# Fitting a minibinder to an archaeal rubrerythrin-domain protein

The target is a rubrerythrin diiron-binding domain-containing protein from a Thermoplasmatota archaeon, and the sequence here may represent just one domain. Its site is a helical surface where tyrosines and aliphatic side chains lie among charged residues.

Target sequence: MRNDVEEISFKELLGYSIEGEEVAHEAYMEISEKLSGLASDRFQNLAKDELDHKQKLLKLHEHEFGDKEYIIPKGEGFPPHEGDFIKIDTDKLNSLISTLESAIEAEKDAYELYYRLAEKIGKHSALFNYIALMEKGHQVSLEEEKEMYEEILKEKAKREDITIDELGFSRYE

Starting minibinder, 67 residues: FAEEFARRAEELAREVSGPLRGEARFFLRIFRVLVARYADDSEESRERIANLFNQFEAAVEYLRARQ

The predicted pose of the binder on its target:
Amino acid sequence: MRNDVEEISFKELLGYSIEGEEVAHEAYMEISEKLSGLASDRFQNLAKDELDHKQKLLKLHEHEFGDKEYIIPKGEGFPPHEGDFIKIDTDKLNSLISTLESAIEAEKDAYELYYRLAEKIGKHSALFNYIALMEKGHQVSLEEEKEMYEEILKEKAKREDITIDELGFSRYE
Amino acid sequence: FAEEFARRAEELAREVSGPLRGEARFFLRIFRVLVARYADDSEESRERIANLFNQFEAAVEYLRARQ
Repeated sequence: MRNDVEEISFKELLGYSIEGEEVAHEAYMEISEKLSGLASDRFQNLAKDELDHKQKLLKLHEHEFGDKEYIIPKGEGFPPHEGDFIKIDTDKLNSLISTLESAIEAEKDAYELYYRLAEKIGKHSALFNYIALMEKGHQVSLEEEKEMYEEILKEKAKREDITIDELGFSRYE
Repeated sequence: FAEEFARRAEELAREVSGPLRGEARFFLRIFRVLVARYADDSEESRERIANLFNQFEAAVEYLRARQ
């Protein structure tokens, strides 16, 4: 008989991951709706990735546990997923930079979670490594975007009215 | 050292065909960016690049299995 503690621990980690993807999807969608043009498109792409991750994890949950009724665990080791970085004033570049800093930290936390899952649950390590590398890519993309905005602030300090829509650039170029 | 891993990563990404090629190209871009960040000759940087390559290889294998 397989130890029930081991199965519950995996189920809890998987449920935590699924909830994290939902929170991230909602966060990126909300940011995208407050923006326009290319900036909005970049956040929509991030949101799409997080939804795709959630769907893959739900499919795994159904395969392993017979349904998609995941558990949202609480207590030590399961800090609440934070969405506070979502609520930004898109009219100010400084507020967006601060939001990007928070998103970067959330992506780092997600990477560590999937890295740990890949080590712990070897049976599914290919999926967890795939998602981990996606989250690392999100981190890099957000860092690049933040660096661009920071350089603009440094060069344009006297233009306090610079908006996100003026800055457009491609996620994948 | 870093150039060798970059070349191997490019070869692996080329093995992904069809609709998933874009994701393989995204992973390759990210790998190249991170390798450039680690491009000193320190032992720590060499270990980071090797570990990153192992993750990249696993992610590409996941893509190939889903075609």

Every structure and every effect on binding described here is computed, with no experimental measurement behind it.

The binder meets the target with its second and third helices. From helix 2, F26, F27 and I30 cover the target's Y130, L133, M134, G137 and V140, while R29 and R37 pair with target E144 and E143. From helix 3, Q55 hydrogen-bonds to target Y111 and Y62 lies against target Y130. Each candidate is made from the working design, the best so far, and compared with it.

## Around target Y130 and L133

The first candidate swaps F to W at position 27, and predicted affinity is far lower. The original phenylalanine, on helix 2, rests against target Y130, L133 and M134. With tryptophan the binder cannot be placed reliably, so there are no new contacts to interpret, though the double ring may simply be too large. F27 stays.

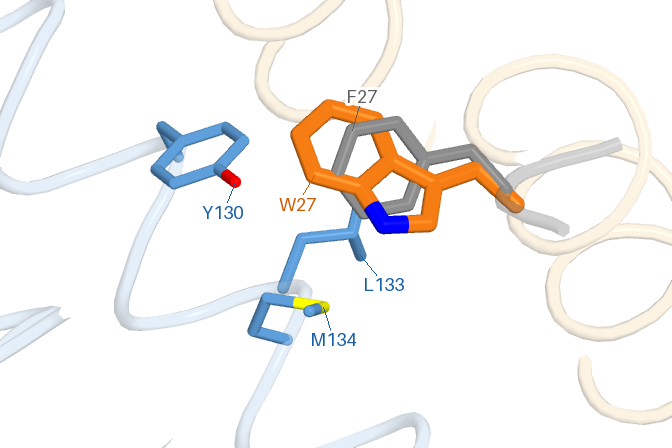
F to W at position 27 beside target Y130, L133 and M134, with the old side chain gray, the new one orange and target residues blue. Throughout, dashed lines are the polar contacts of just the one model drawn; some don't hold up in repeat predictions, and the text doesn't count them.

Next come three swaps on helix 3: L to Y at position 52, F to L at position 56 and A to S at position 58. Together they are predicted to strengthen binding. Where L52 only grazed target L133, Y52 reaches target Y111 and K136, and L56 keeps the phenylalanine's contact with L133. S58 sits against target N129 as alanine did, but adds hydrogen bonds to it and to the backbone of target S125. Binder Q55 also settles against N129, while binder L34 loses target V140. The longer reach and new hydrogen bonds plausibly help, but no swap can be credited alone. All three enter the working design.

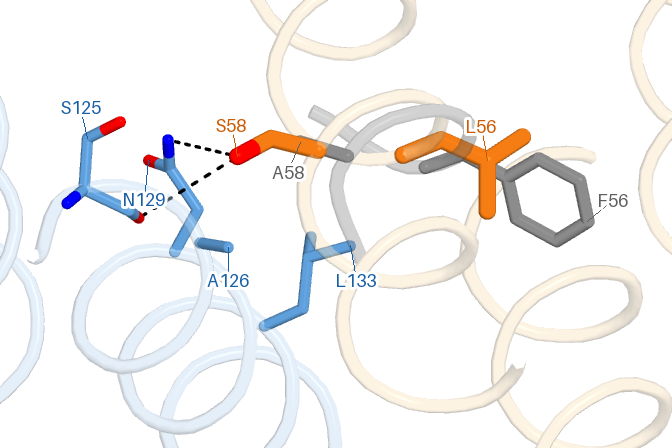
A to S at position 58 and F to L at position 56, with target S125, A126, N129 and L133.

Swapping E to Y at position 23 leaves computed binding about the same. This helix 2 glutamate leans on target Y130 and hydrogen-bonds to it, whereas tyrosine only brushes it. That bond seems to contribute little, perhaps because water competes for it. E23 is kept.

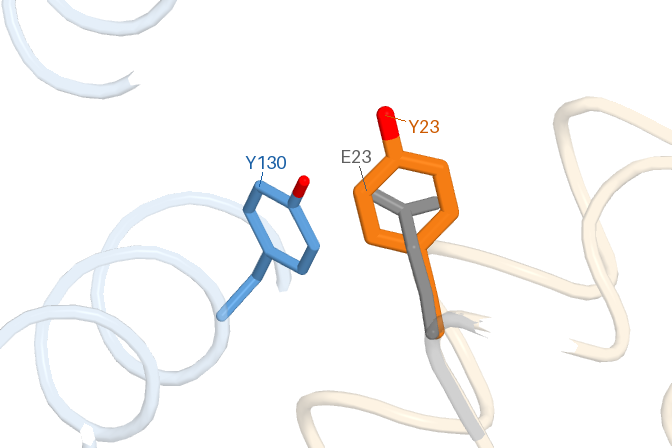
E to Y at position 23, next to target Y130.

With F to A at position 27, computed binding goes down. A methyl group hardly reaches target L133 and M134 and misses Y130 altogether. Binder I30 and R37 pick up target L133 and V140, but binder E23 and F26 lose their packing against target Y130 and G137, and binder R29 loses its salt bridge. The likely cost is a poorly covered hydrophobic patch, and the swap is dropped.

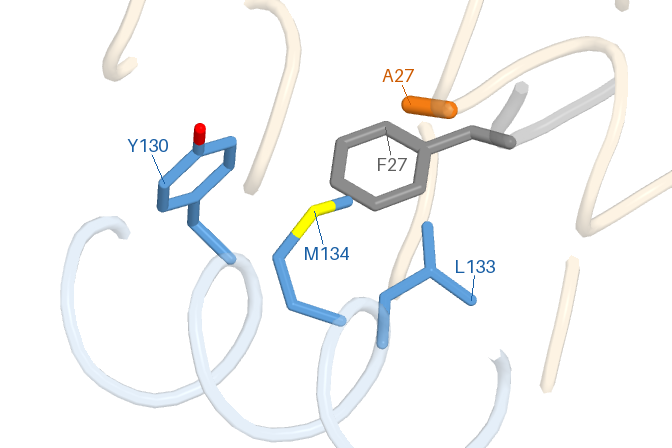
F to A at position 27, with target Y130, L133 and M134.

The candidate with F to E at position 27 is predicted to bind more weakly. Glutamate reaches target Y130 and L133 but gives up M134. The neighbours shift much as they do with alanine, with binder I30 also meeting M134. A carboxylate is expensive to strip of water, which probably makes it a poor partner for this greasy surface. The working design retains phenylalanine.

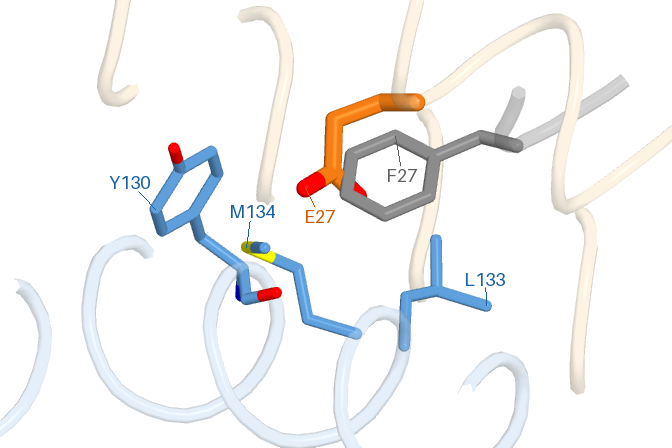
F to E at position 27, facing target Y130, L133 and M134.

## Between target Y111 and N129

Changing Q to R at position 55, on helix 3, is predicted to weaken binding greatly. In the working design, glutamine hydrogen-bonds to target Y111 and N129 and nestles against them and L133. Arginine keeps the Y111 bond, still touches N129 and extends to target Y115, but loses the N129 bond and the L133 contact. A neutral amide, able to both donate and accept hydrogen bonds, appears to suit this spot better than a long, charged donor. Q55 stays.

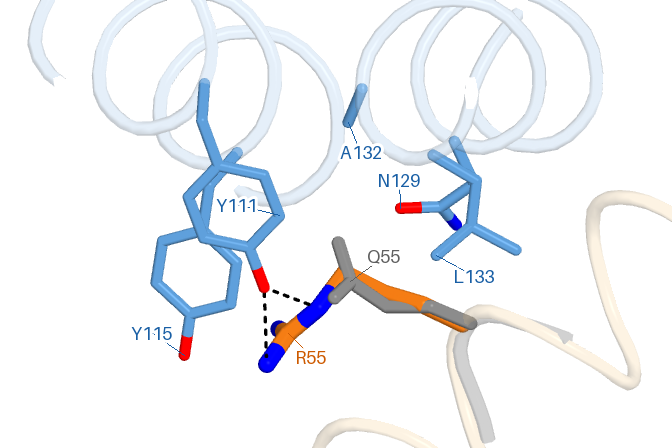
Q to R at position 55, among target Y111, Y115, N129, A132 and L133.

For Q to F at position 55, predicted affinity is far lower. The ring contacts target Y111, Y115, N129 and L133 but cannot make glutamine's hydrogen bonds. Binder Y52 also comes away from Y111, and binder E23 no longer rests against target Y130. Nonpolar contact seems a poor substitute for the polar link, and the candidate is set aside.

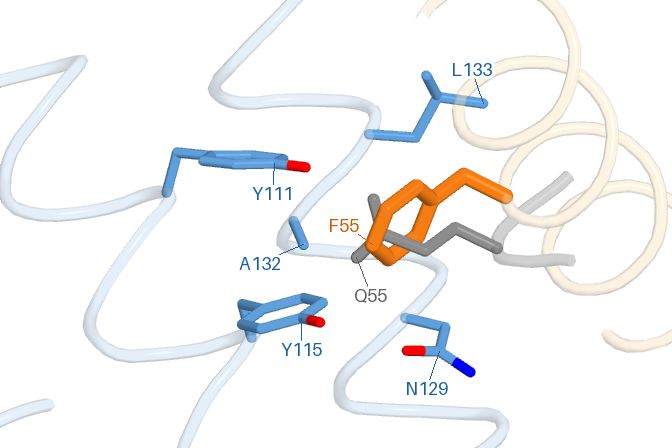
F in place of Q at position 55, with target Y111, Y115, N129, A132 and L133.

## The charged edge, from target K136 to E144

Computed binding goes down with R to L at position 29. The arginine on helix 2 forms a salt bridge with target E144, while leucine, shorter and uncharged, finds no lasting partner. Losing the charge pair is the simplest explanation, and R29 remains.

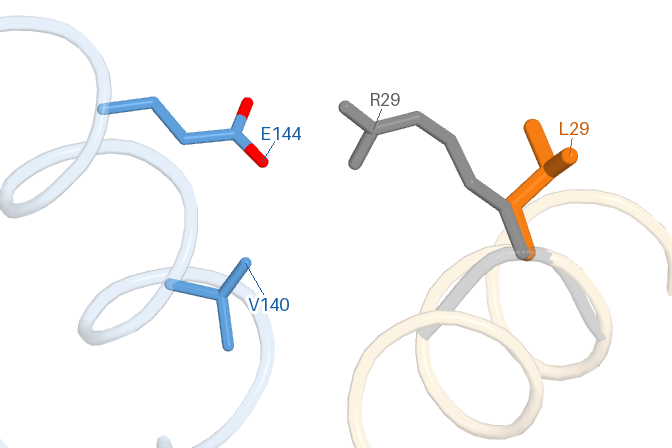
R to L at position 29, near target V140 and E144.

Swapping R to N at position 29 is predicted to weaken binding. Asparagine gives up the bridge to target E144 without gaining another contact, and binder I30 slips off target V140. Taken with the leucine result, this suggests that the position needs reach and positive charge, which polarity alone cannot replace. Arginine is again retained.

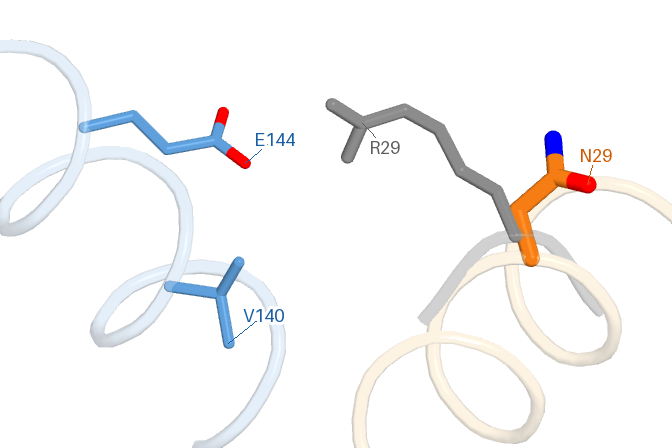
R to N at position 29, with target V140 and E144.

Further along helix 2, the candidate with L to F at position 34 is predicted to bind much more weakly. Leucine lies against target K136, whose side chain is largely hydrocarbon despite its charged tip. Phenylalanine holds no consistent contact, while binder Y52 loses target Y111 and binder Q55 gains target Y115. The rigid ring may disturb the neighbouring helix as well as its own site. L34 stays.

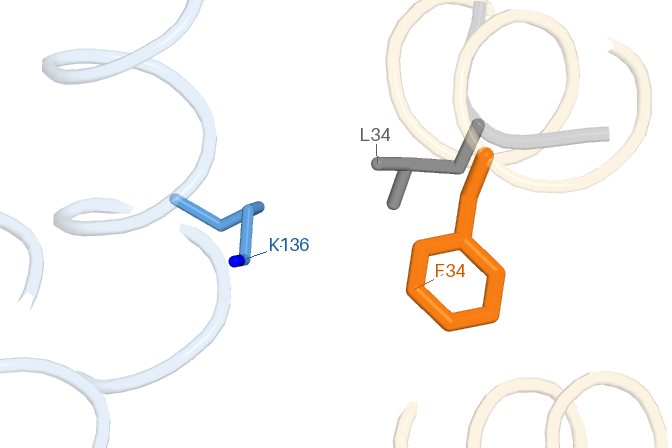
L to F at position 34, beside target K136.

## Across the face of helices 2 and 3

One candidate combines Q to T at position 55, A to M at position 59 and Y to E at position 62, and computed binding drops steeply. Before these helix 3 swaps, Q55 links target Y111 and N129, A59 sits against target Y130, and Y62 spreads over target K56, A126, L127 and Y130. Afterwards no dependable complex emerges. Lost hydrogen bonds, crowding and lost aromatic surface are all possible causes that cannot be separated. None of the swaps is kept.

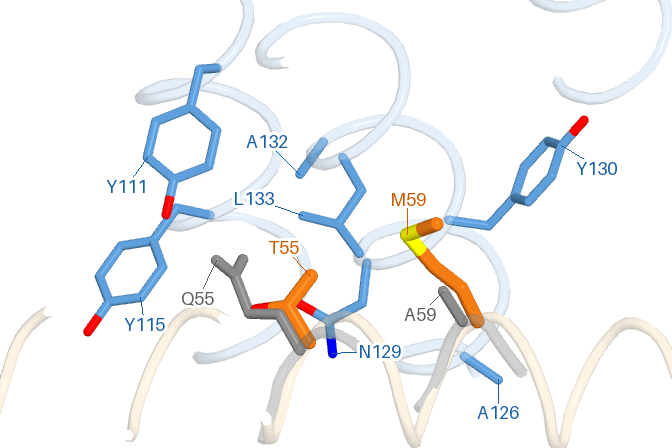
Q to T at position 55 and A to M at position 59, overlaid on the earlier design's pose, with target residues including Y111, N129, Y130 and L133.

With F to Y at position 27, predicted affinity is much lower. Tyrosine preserves the contacts with target Y130, L133 and M134 and even hydrogen-bonds to the Y130 backbone. Elsewhere, binder N51 gains a bond to target Y111 and binder I30 trades target V140 for L133, but binder F26 leaves target G137 and the R29 salt bridge opens. Making room for the hydroxyl may displace helix 2, although the contacts do not fully explain so large a loss. The swap is discarded.

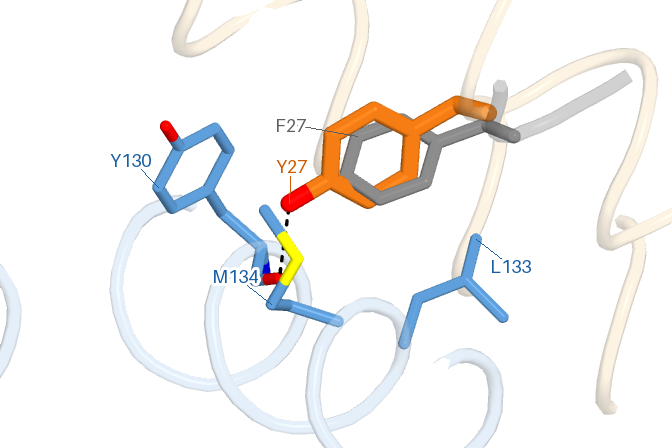
F to Y at position 27, against target Y130, L133 and M134.

Together, R to H at position 29, Q to I at position 55 and Y to S at position 62 are predicted to weaken binding severely. They remove the arginine that pairs with target E144, the amide that links target Y111 and N129, and the ring beside target L127 and Y130. The binder's placement becomes too uncertain to show new contacts or apportion the damage. The working design is unchanged.

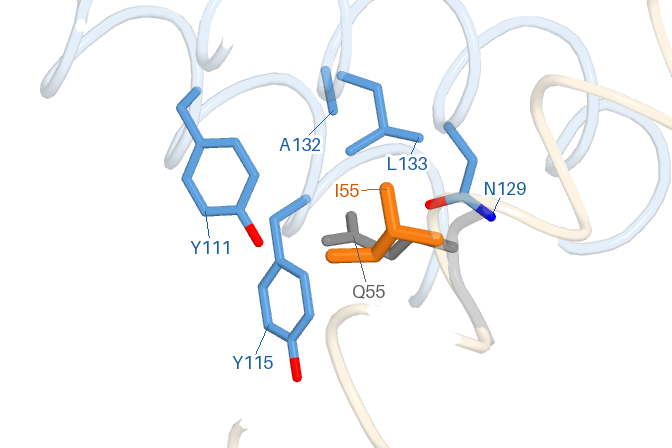
Q to I at position 55, superposed on the earlier design's pose, with target Y111, Y115, N129, A132 and L133.

The candidate with I to T at position 30 is predicted to bind more tightly. Isoleucine on helix 2 touches target G137 and V140, whereas threonine touches G137 and K136. Glycine leaves the target's backbone exposed, and a smaller, partly polar branched residue may sit over it more comfortably. No new hydrogen bond appears, so that reading is tentative. T30 joins the working design.

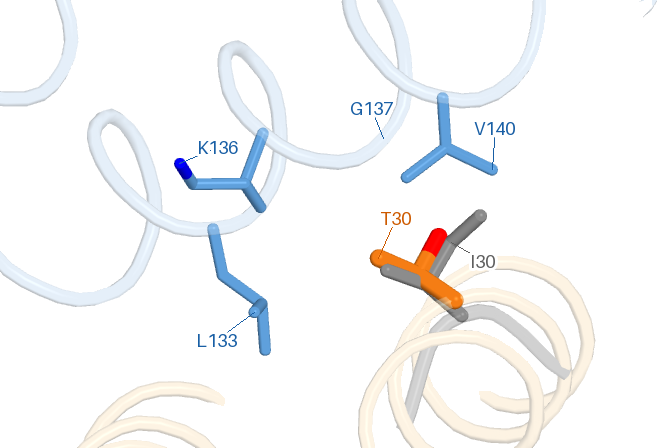
I to T at position 30, with target L133, K136, G137 and V140.

Near the end of helix 3, Y to H at position 62, L to F at position 63 and R to H at position 66 send computed binding sharply down. H62 keeps tyrosine's contacts with target A126, L127 and Y130 but loses target K56. F63 meets Y130 as leucine did, position 66 has no stable partner either way, and binder Q55 gains target L133. These modest changes do not account well for the drop, though a smaller ring at 62 or extra bulk at 63 could contribute. All three swaps are dropped.

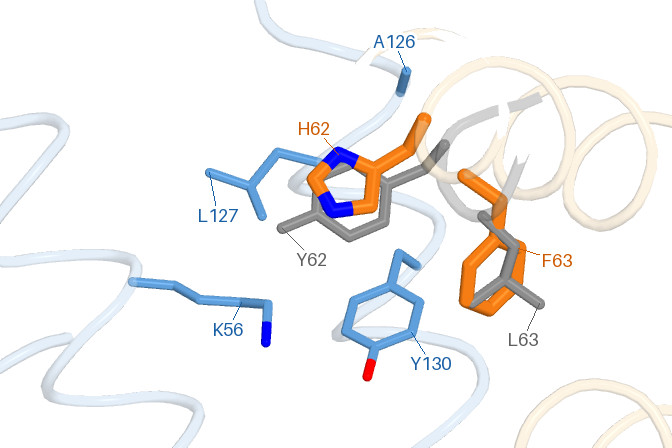
Y to H at position 62 and L to F at position 63, with target K56, A126, L127 and Y130.

For F to L at position 27, predicted affinity is higher. Leucine covers target Y130, L133 and M134 just as the ring did. Binder Q55 gains contact with L133, and binder E23 stops leaning on Y130 but keeps its hydrogen bond. Read alongside the other swaps here, which were made in earlier backgrounds, this suggests a hydrophobic space of limited size: alanine underfills it, glutamate is too polar, and tyrosine and tryptophan are too large. L27 is carried forward.

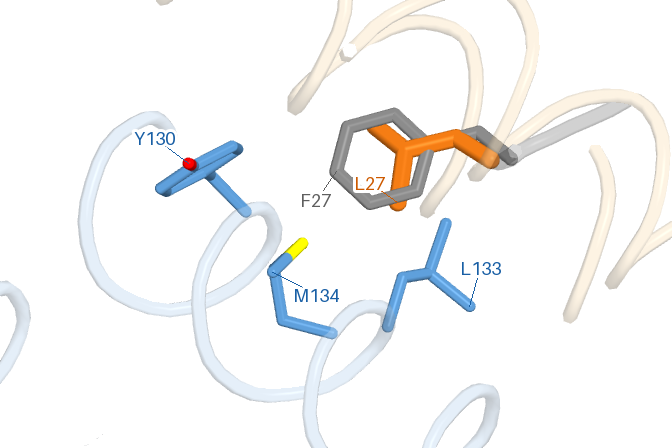
F to L at position 27, beside target Y130, L133 and M134.

## The rim of the interface

Swapping R to E at position 25 leaves predicted affinity essentially unchanged. Neither side chain engages the target from this spot on helix 2, which probably explains why even a charge reversal is tolerated. R25 stays.

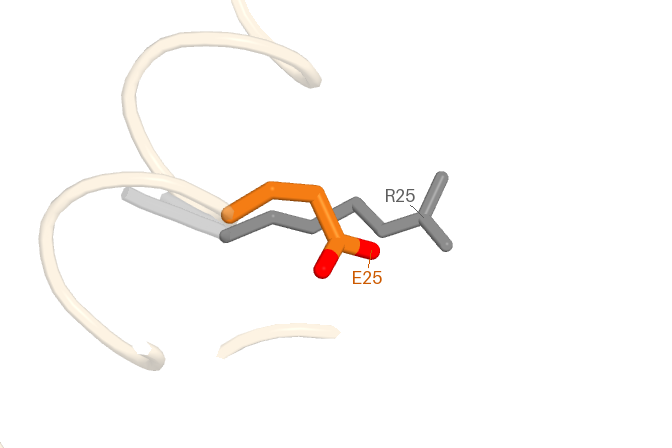
R to E at position 25, with no target residue close enough to draw.

With N to D at position 51, on helix 3, computed binding holds about level. Asparagine has no regular partner, while aspartate hydrogen-bonds to target Y115. Binder S58, however, loses its bond to the backbone of target S125, so gain and loss may cancel. The swap is not adopted.

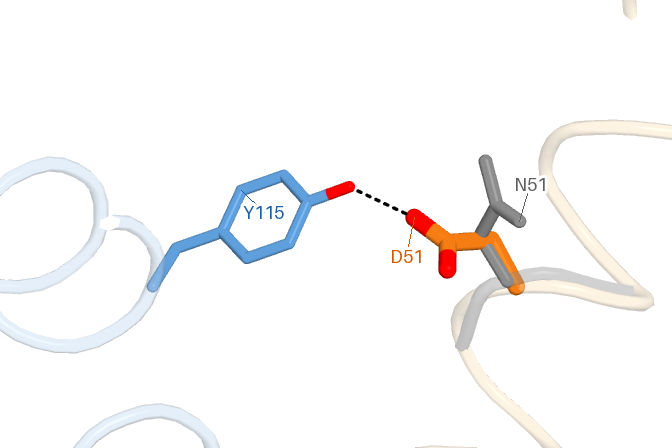
N to D at position 51, next to target Y115.

On helix 2, E to K at position 23, V to I at position 33 and R to Y at position 37 together make little difference to predicted affinity. K23 replaces the hydrogen bond to target Y130 with a salt bridge to target D49. I33 meets target V140 as valine did, and Y37 only skims target E143, where arginine formed a salt bridge. Binder S58 again loses its bond to target S125. One charge pair may offset the other, but the swaps are not tested separately, and none is kept.

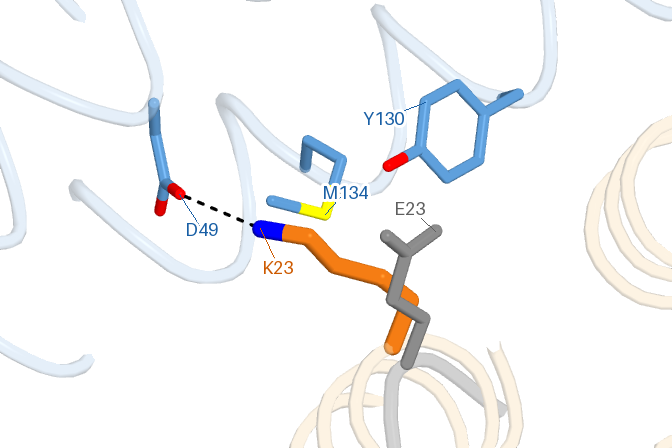
E to K at position 23, with target D49, Y130 and M134.

## The whole interface

The best design overall carries L27, T30, Y52, L56 and S58, and is predicted to bind far more tightly than the start, with a confidently modelled interface.

Final sequence: FAEEFARRAEELAREVSGPLRGEARFLLRTFRVLVARYADDSEESRERIANYFNQLESAVEYLRARQ

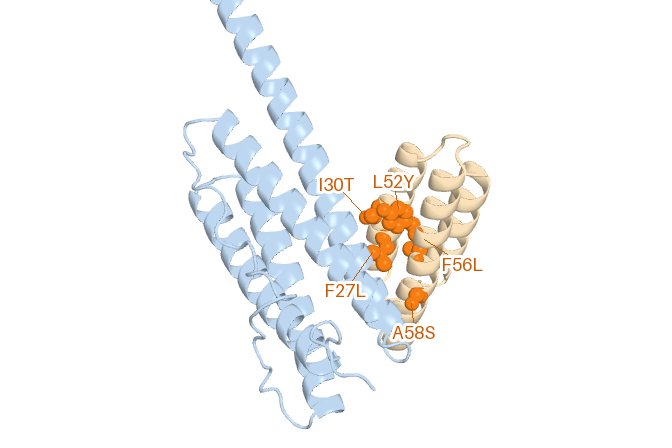
The final complex, with the target pale blue, the binder pale orange and side chains that differ from the start as orange spheres.

The predictions favor a closely fitted hydrophobic centre over target Y130, L133 and M134. Binder position 27 does best with leucine, supported by F26, L56, A59, Y62 and L63. Along the same target helix, they favor a small threonine at binder position 30 over target G137, and leucine at 34 against target K136.

Around that centre, they favor specific polar partners: glutamine at binder position 55 between target Y111 and N129, and a long, positive side chain at 29 for target E144. Binder Y52 and S58 belong to a favorable set with L56, though their separate contributions are unknown. Binder positions 23, 25 and 51 tolerate the swaps tried.

The predictions disfavor a tiny, acidic or oversized residue at binder position 27, arginine or phenylalanine at 55, phenylalanine at 34, and a shorter neutral residue at 29. Every candidate that replaces Y62 also has far lower predicted affinity, though always alongside other swaps, so keeping that ring is the cautious choice.